Side-chain chemistry of a minibinder for a DUF3575 protein

A surface of aromatic and aliphatic side chains, spread over strands and short helices with a few charges among them, poses a problem of fit. Nonpolar groups stick to one another in many arrangements, yet a binder must settle into one, and any polar group it buries needs a partner to replace water. The site studied here belonged to a DUF3575 domain-containing protein from Sphingobacteriaceae, and the binder was a two-helix design of 63 residues. All structures and binding effects were computed, and none was tested by experiment.

Target sequence: MRFEIEADPIAYILNGYSLHLGLTHGQWRHSIGTFAIDQPGFFLPNEAFDVFSRGVDLKTDYLFNKRKDGFFIGVQANYTWDRIEQGSSFSKATGGLNIGPRIGYRFFFNKKLEEAKGFYMAPWATYSYSTNTEVLNHEGEEYRPSSWFLFPTFHVGWRF

Starting binder: QNEAFRRLADAFLSFADYIAKNNDDDDDKDAILALLLFLLRFLSAFLESKEKKEERKRKRKRQ

Predicted starting complex, target first:
Amino acid sequence: MRFEIEADPIAYILNGYSLHLGLTHGQWRHSIGTFAIDQPGFFLPNEAFDVFSRGVDLKTDYLFNKRKDGFFIGVQANYTWDRIEQGSSFSKATGGLNIGPRIGYRFFFNKKLEEAKGFYMAPWATYSYSTNTEVLNHEGEEYRPSSWFLFPTFHVGWRF
Amino acid sequence: QNEAFRRLADAFLSFADYIAKNNDDDDDKDAILALLLFLLRFLSAFLESKEKKEERKRKRKRQ
Repeated sequence: MRFEIEADPIAYILNGYSLHLGLTHGQWRHSIGTFAIDQPGFFLPNEAFDVFSRGVDLKTDYLFNKRKDGFFIGVQANYTWDRIEQGSSFSKATGGLNIGPRIGYRFFFNKKLEEAKGFYMAPWATYSYSTNTEVLNHEGEEYRPSSWFLFPTFHVGWRF
Repeated sequence: QNEAFRRLADAFLSFADYIAKNNDDDDDKDAILALLLFLLRFLSAFLESKEKKEERKRKRKRQ
């Protein structure tokens, strides 16, 4: 059983934070985490709005390689609290559960060990279903979130 | 908006192609450099979005 700490550096660039704790046992990895981001415009259904999101998540992954590195698939579930704003006069809080499959690749820089440990980078993506379906309208702009969304990113971390 | 996602998809596909072609561990420094350059393309999409958003906010304050 190996303990991991990991984070999304993009979250810090986007005025937020990311901290995730993981456990790898056998061919399975489980994690719990918290995050916040000022969402980039290209993730939004309408870039006229500003959205700051906070959340907590759970992830469970299957690791195909015996070394417990490389390609993985899994599922994730998170709950997000979103603040949606347009200008100084409109502000609305929404939130919901998001759940979906994920895929990724965990690259360990030290390749001489029989079992992967130490520093890693993990590009990954999810295609998740969101229960947050609230449609908002302000000043002729519509904020209509999609039920399914694609979220690509990468994490960095350390496996002990 | 699809252009940012296309850039992210291209970054993923380039990384996948590199992994498939370079399965030899003799070039660890080259592999790390390739990964870092690859991730820099990934980050540039997000940084560009952040800059555009801050510019829009500044325009709103002036008007």

Each step mutated the parent, meaning the best design so far. The starting binder had no reliably modelled position on the target.

Relative to this parent, F12->M + L39->W + L43->M + K53->H was predicted to bind worse. The mutations removed a ring from the first helix and added a bulkier one to the second, but neither design docked convincingly, so no contact could explain the decline.

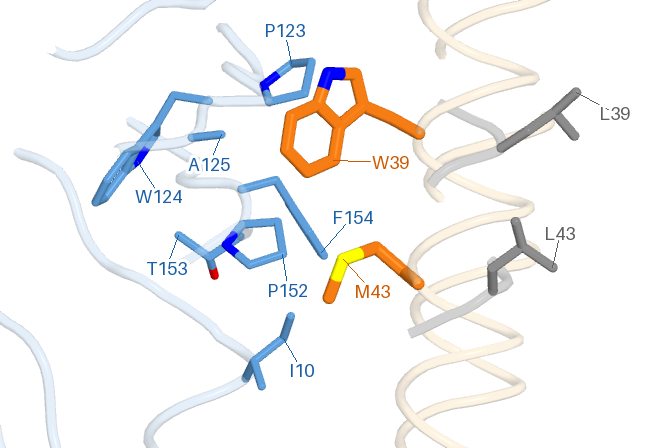
L39->W + L43->M near target I10, W124 and F154, with the old binder laid onto the new pose, old side chains in gray, new ones in orange and target residues in blue. The close-ups each come from a single predicted structure, whose polar contacts are dashed; some don't hold up in repeat predictions, and the text doesn't count them.

The second step introduced F5->I + L43->A + K53->L + R56->H, and predicted affinity worsened. Two nonpolar side chains shrank and the second helix lost positive charge, while the placement stayed uncertain.

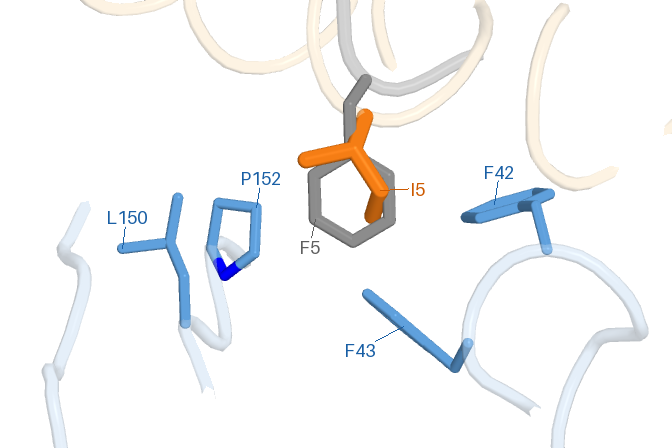
F5->I beside target F42, F43, L150 and P152.

With F5->L + F12->Y + F46->L, modelled binding suffered. Two phenylalanines gave up their rings and a third acquired a hydroxyl, again without a dependable pose to interpret.

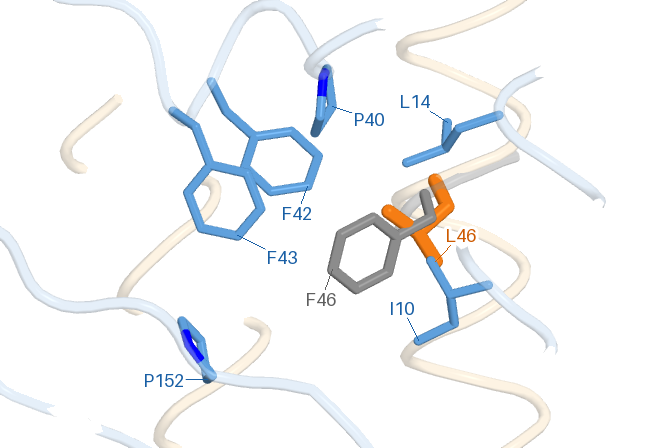
F46->L among target I10, L14, P40 and F42.

Compared with the parent, K50->F + K53->L was expected to bind worse. Making these two lysines of the second helix nonpolar did not settle the binder onto the target.

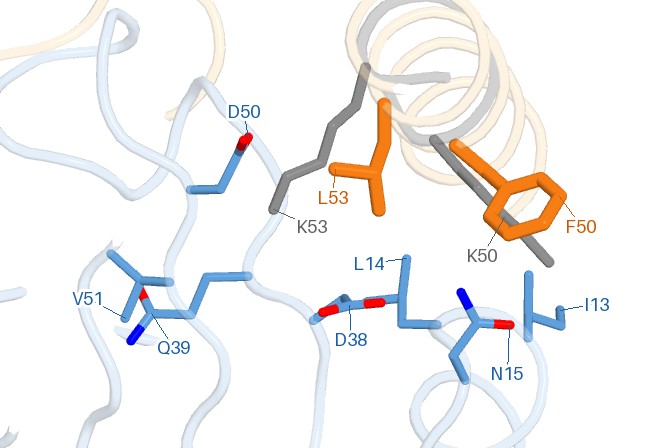
K50->F + K53->L near target I13, L14, D38 and D50.

Next came K57->T, which left predicted affinity about the same. Shortening and neutralizing this second-helix residue produced no defined interface, and the starting design remained the parent.

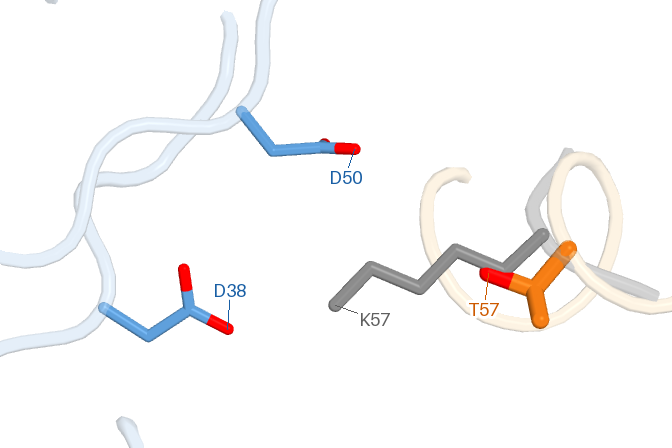
K57->T near target D38 and D50.

With A16->F + I19->M + D25->A, predicted binding improved greatly, and a credible pose emerged. On the binder's first helix, F16 lay against target F71, I103, G104, Y105 and P123, while M19 reached target F71, Y105 and F107. Glycine has no side chain, so target G104 plausibly left room for a ring, with flexible methionine fitting among the aromatics alongside. A25, in the binder's loop, made no lasting contact. The individual contributions could not be separated, and all three mutations were carried forward.

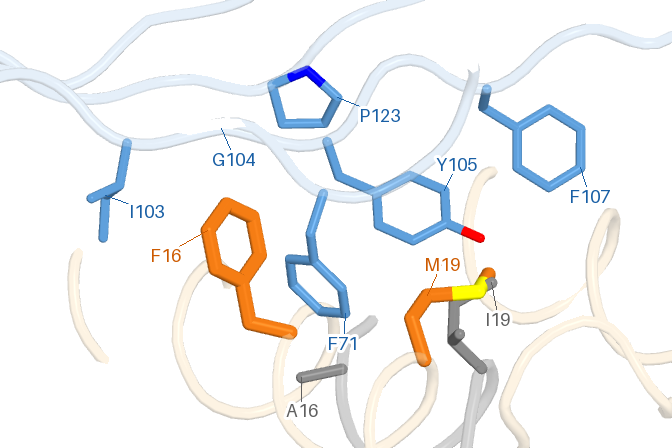
A16->F + I19->M against target F71, I103, G104, Y105 and F107.

Relative to the new parent, F5->Y was predicted to bind better. The first-helix phenylalanine had rested on target F43, L150 and P152. Tyrosine preserved that packing, extended it to target F42 and formed a hydrogen bond to the backbone of target L150. The hydroxyl therefore seemed to find a partner without displacing the ring, and the mutation was retained.

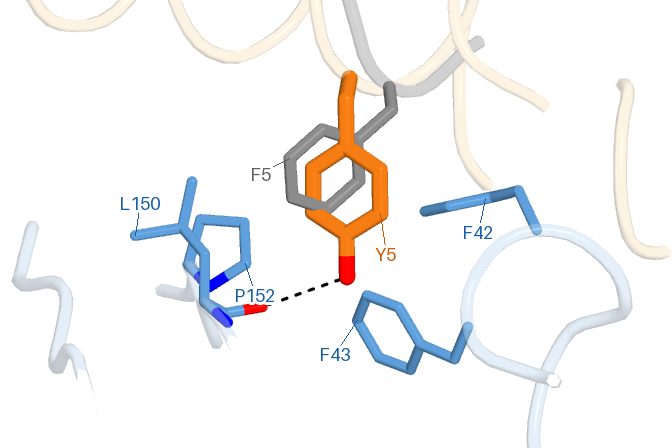
F5->Y with target F42, F43, L150 and P152.

The following step made L39->Y, and computed affinity fell. Like leucine, tyrosine at this second-helix position touched target M121 and F154, and it added a hydrogen bond to the backbone of target A122. Elsewhere, however, binder F12 exchanged target P152 for A125, and binder F42 left target I10. The larger side chain may have shifted its neighbors at a cost that the new bond could not repay.

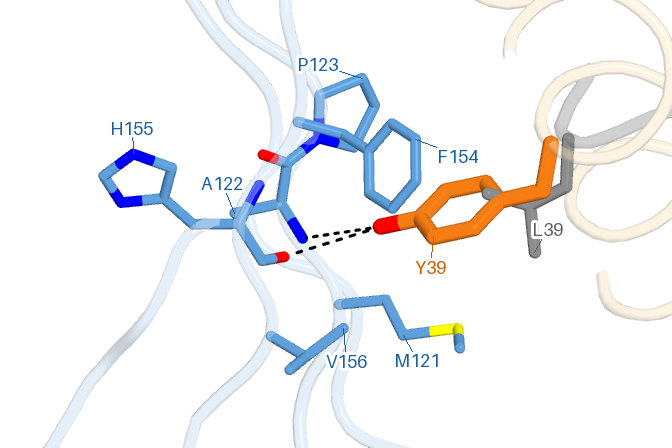
L39->Y beside target M121, A122 and F154.

With A4->V + L43->I + S49->D + K53->R, predicted binding improved. Binder V4 and I43 kept their predecessors' contacts with target F42 and F154, respectively. Binder D49 stayed against target F42 and gained a hydrogen bond to the backbone of target G41. At binder position 53, lysine had paired with target D38, hydrogen-bonded to the Q39 backbone and touched D50, whereas arginine formed a salt bridge with D50. Better polar pairing along the second helix was a possible cause, although no mutation was tested alone. This design became the parent.

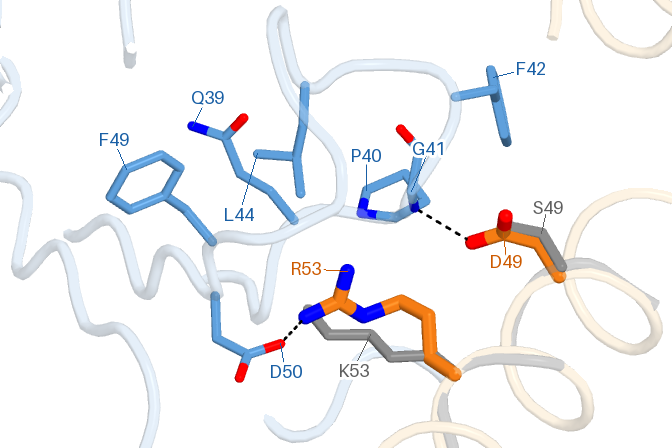
S49->D + K53->R near target Q39, G41, F42 and D50.

Against that parent, I32->G + L35->T + L39->S was predicted to bind worse. All three second-helix side chains became smaller. Binder position 32 lost target F109 and only grazed F107, position 35 also lost target F109, and position 39 lost target M121. Together they presumably left this nonpolar patch poorly covered, and glycine may also have loosened the helix.

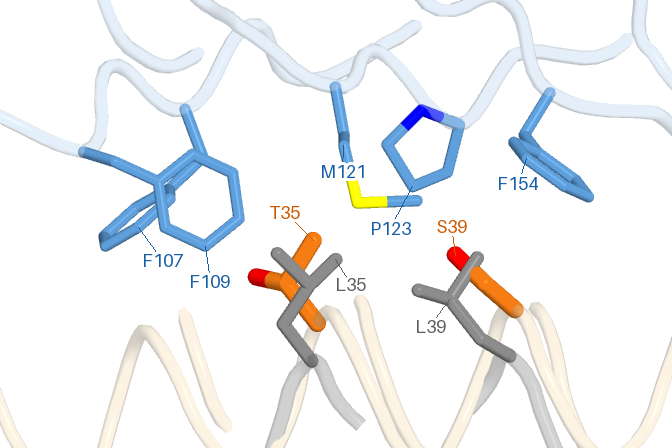
L35->T + L39->S facing target F107, F109, M121 and F154.

The next variant carried F16->Y + M19->E + R56->N, and its predicted affinity was lower. Binder Y16 kept target Y105 but lost F71 and G104. Binder E19 gained a salt bridge to target K111 while giving up F71 and Y105, and binder position 56 lost a marginal contact with target E47. The target's aromatic patch seemed ill suited to the added polarity, even with a charge partner nearby.

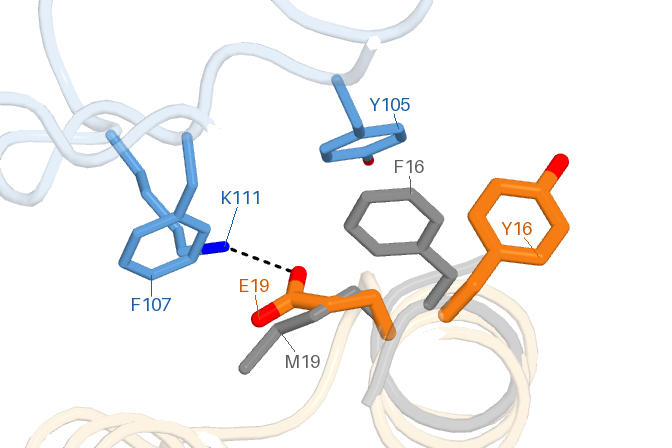
F16->Y + M19->E near target Y105, F107 and K111, with the old binder laid onto the new pose.

With F42->M + F46->V, modelled binding suffered. On the second helix, M42 retained target I10 and T153 but lost P152 and F154, while V46 retained target I10 and L14 but lost P40 and F42. Removing both rings apparently cost too much packing, though this step could not apportion the loss.

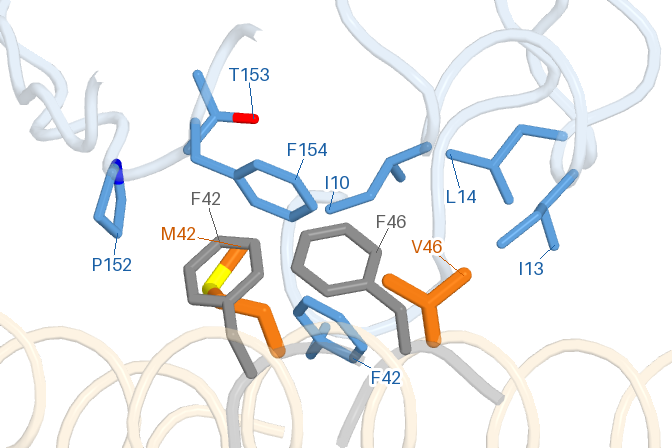
F42->M + F46->V among target I10, L14, P152 and F154.

Relative to the parent, F16->E + L39->I was expected to bind worse. Binder I39 touched target M121 and F154 as leucine had, but E16 held only target F71, losing G104 and Y105. A carboxylate without a partner on this nonpolar surface was the likelier liability.

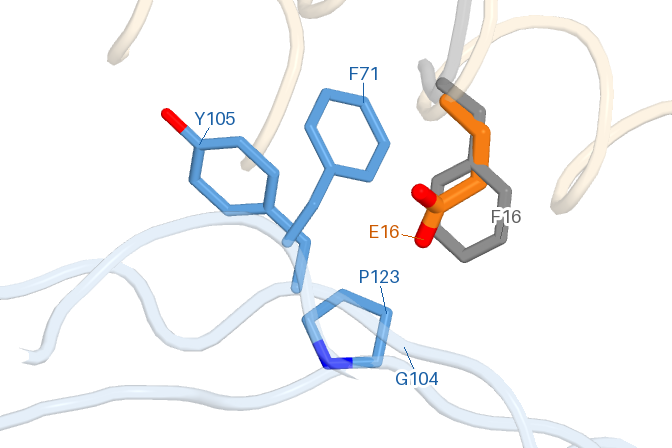
F16->E beside target F71, G104, Y105 and P123.

Then came L35->T + F46->V, and predicted affinity rose. Binder T35 preserved leucine's contacts with target F107, F109 and M121, whereas V46 kept only target I10. Binder F15 and F38 both gained contact with target M121, suggesting that the smaller residues let the helices settle differently. Each mutation had appeared in an unfavorable combination, but here binder I32, L39 and F42 were intact, so context apparently mattered. The pair was carried forward.

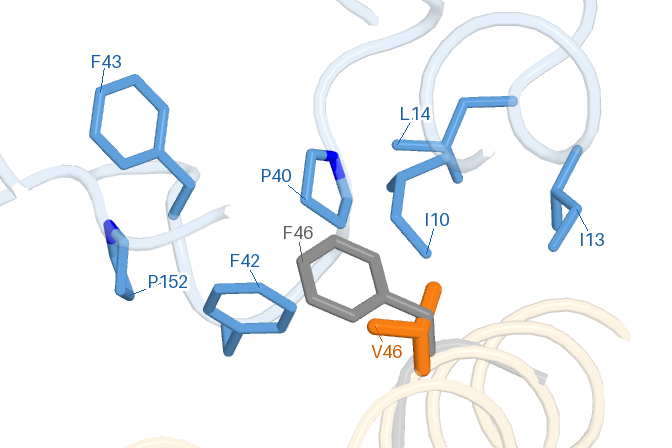
F46->V near target I10, L14, P40 and F42.

With L39->F + F42->E + D49->S + R53->V, predicted binding deteriorated sharply and the pose became unreliable. Binder F42 had sat among target I10, P152, T153 and F154, where a charge would probably be costly. Valine also could not replace the salt bridges that binder R53 by then made with target E47 and D50. These changes, like the other two, could not be judged separately.

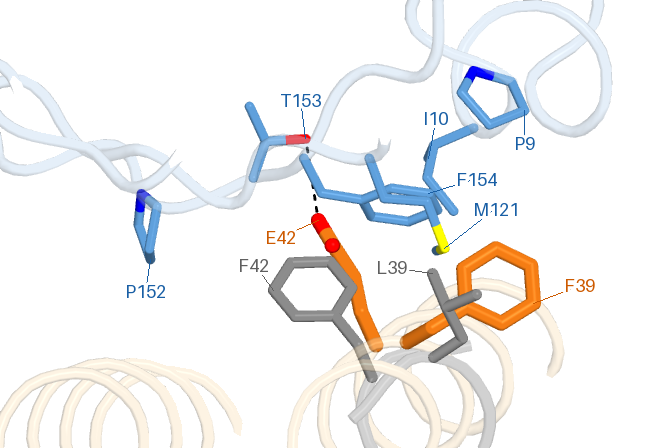
L39->F + F42->E near target I10, M121, P152 and F154.

Compared with the parent, A31->V + T35->V + F42->M + D49->S was predicted to bind far worse. Binder V31, M42 and S49 kept the previous contacts, while V35 lost target F109. On the first helix, F15, M19 and A20 parted from target M121, F107 and F71, respectively. These shifts did not readily explain so large a decline, although methionine at binder position 42 had now twice accompanied a loss.

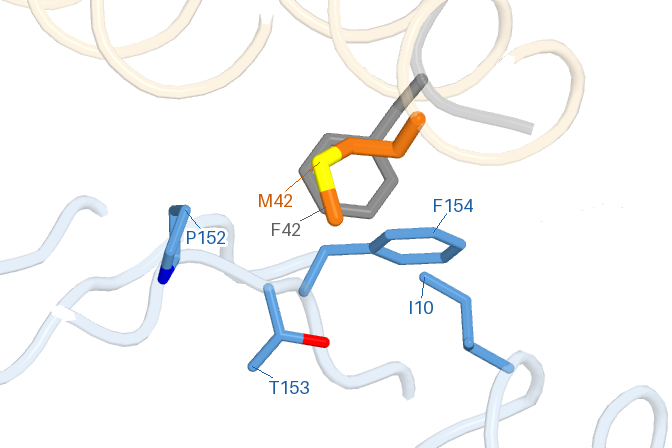
F42->M against target I10, P152, T153 and F154.

A further step introduced Q1->K + Y5->P + F12->W + R53->I, and predicted affinity dropped steeply. Binder position 1 remained free of stable contact. Proline at binder position 5 lost target L150 and P152, along with the hydrogen bond, and may have distorted the first helix. Binder W12 traded target P123 and P152 for I103, A125 and a hydrogen bond to the W124 backbone. Binder I53 merely brushed target G41, forfeiting arginine's salt bridges and hydrogen bonds. The new contacts apparently failed to offset these losses.

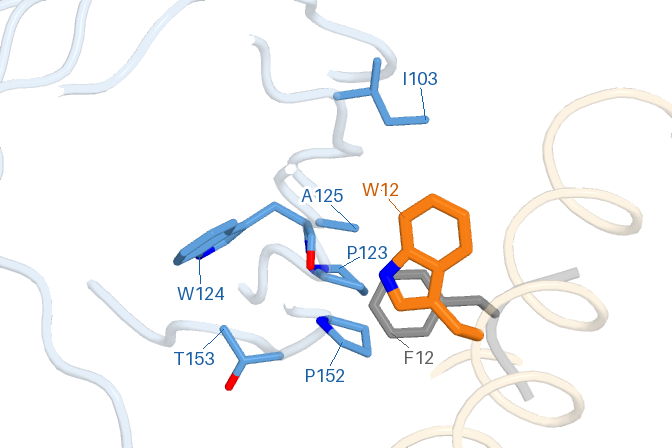
F12->W among target I103, P123, W124, A125 and P152.

The best design overall thus carried A4->V + F5->Y + A16->F + I19->M + D25->A + L35->T + L43->I + F46->V + S49->D + K53->R. It had a confidently modelled interface and was predicted to bind far better than the starting design.

Final binder: QNEVYRRLADAFLSFFDYMAKNNDADDDKDAILATLLFLLRFISAVLEDKEKREERKRKRKRQ

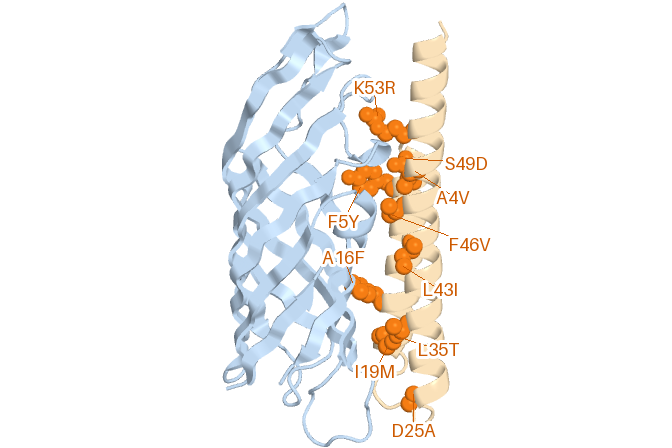
The final complex, with the target in pale blue, the binder in pale orange and side chains that differ from the start as orange spheres.

The predictions favored broad nonpolar coverage of the target's strands. On the binder's first helix, this meant phenylalanine at 16 over target G104 and Y105, methionine at 19 beside target Y105 and F107, and phenylalanine at 12 against target P123, W124 and P152. On the second, it meant isoleucine at 32 on target F107, leucine at 39 on target M121 and F154, and phenylalanine at 42 between target I10 and F154. Smaller residues at binder positions 35 and 46 were favored as a pair with those neighbors intact.

Polar groups were favored where they had partners and preserved packing: binder Y5 at the backbone of target L150, D49 at the backbone of target G41, and R53 with target E47 and D50. The predictions argued against charges at binder positions 16, 19 and 42, extra bulk at 39, glycine or proline within the helices, and trading established packing for a new polar contact. Only the gain from F5->Y and the penalty from L39->Y were isolated, and the remaining preferences were inferred from mutations made together.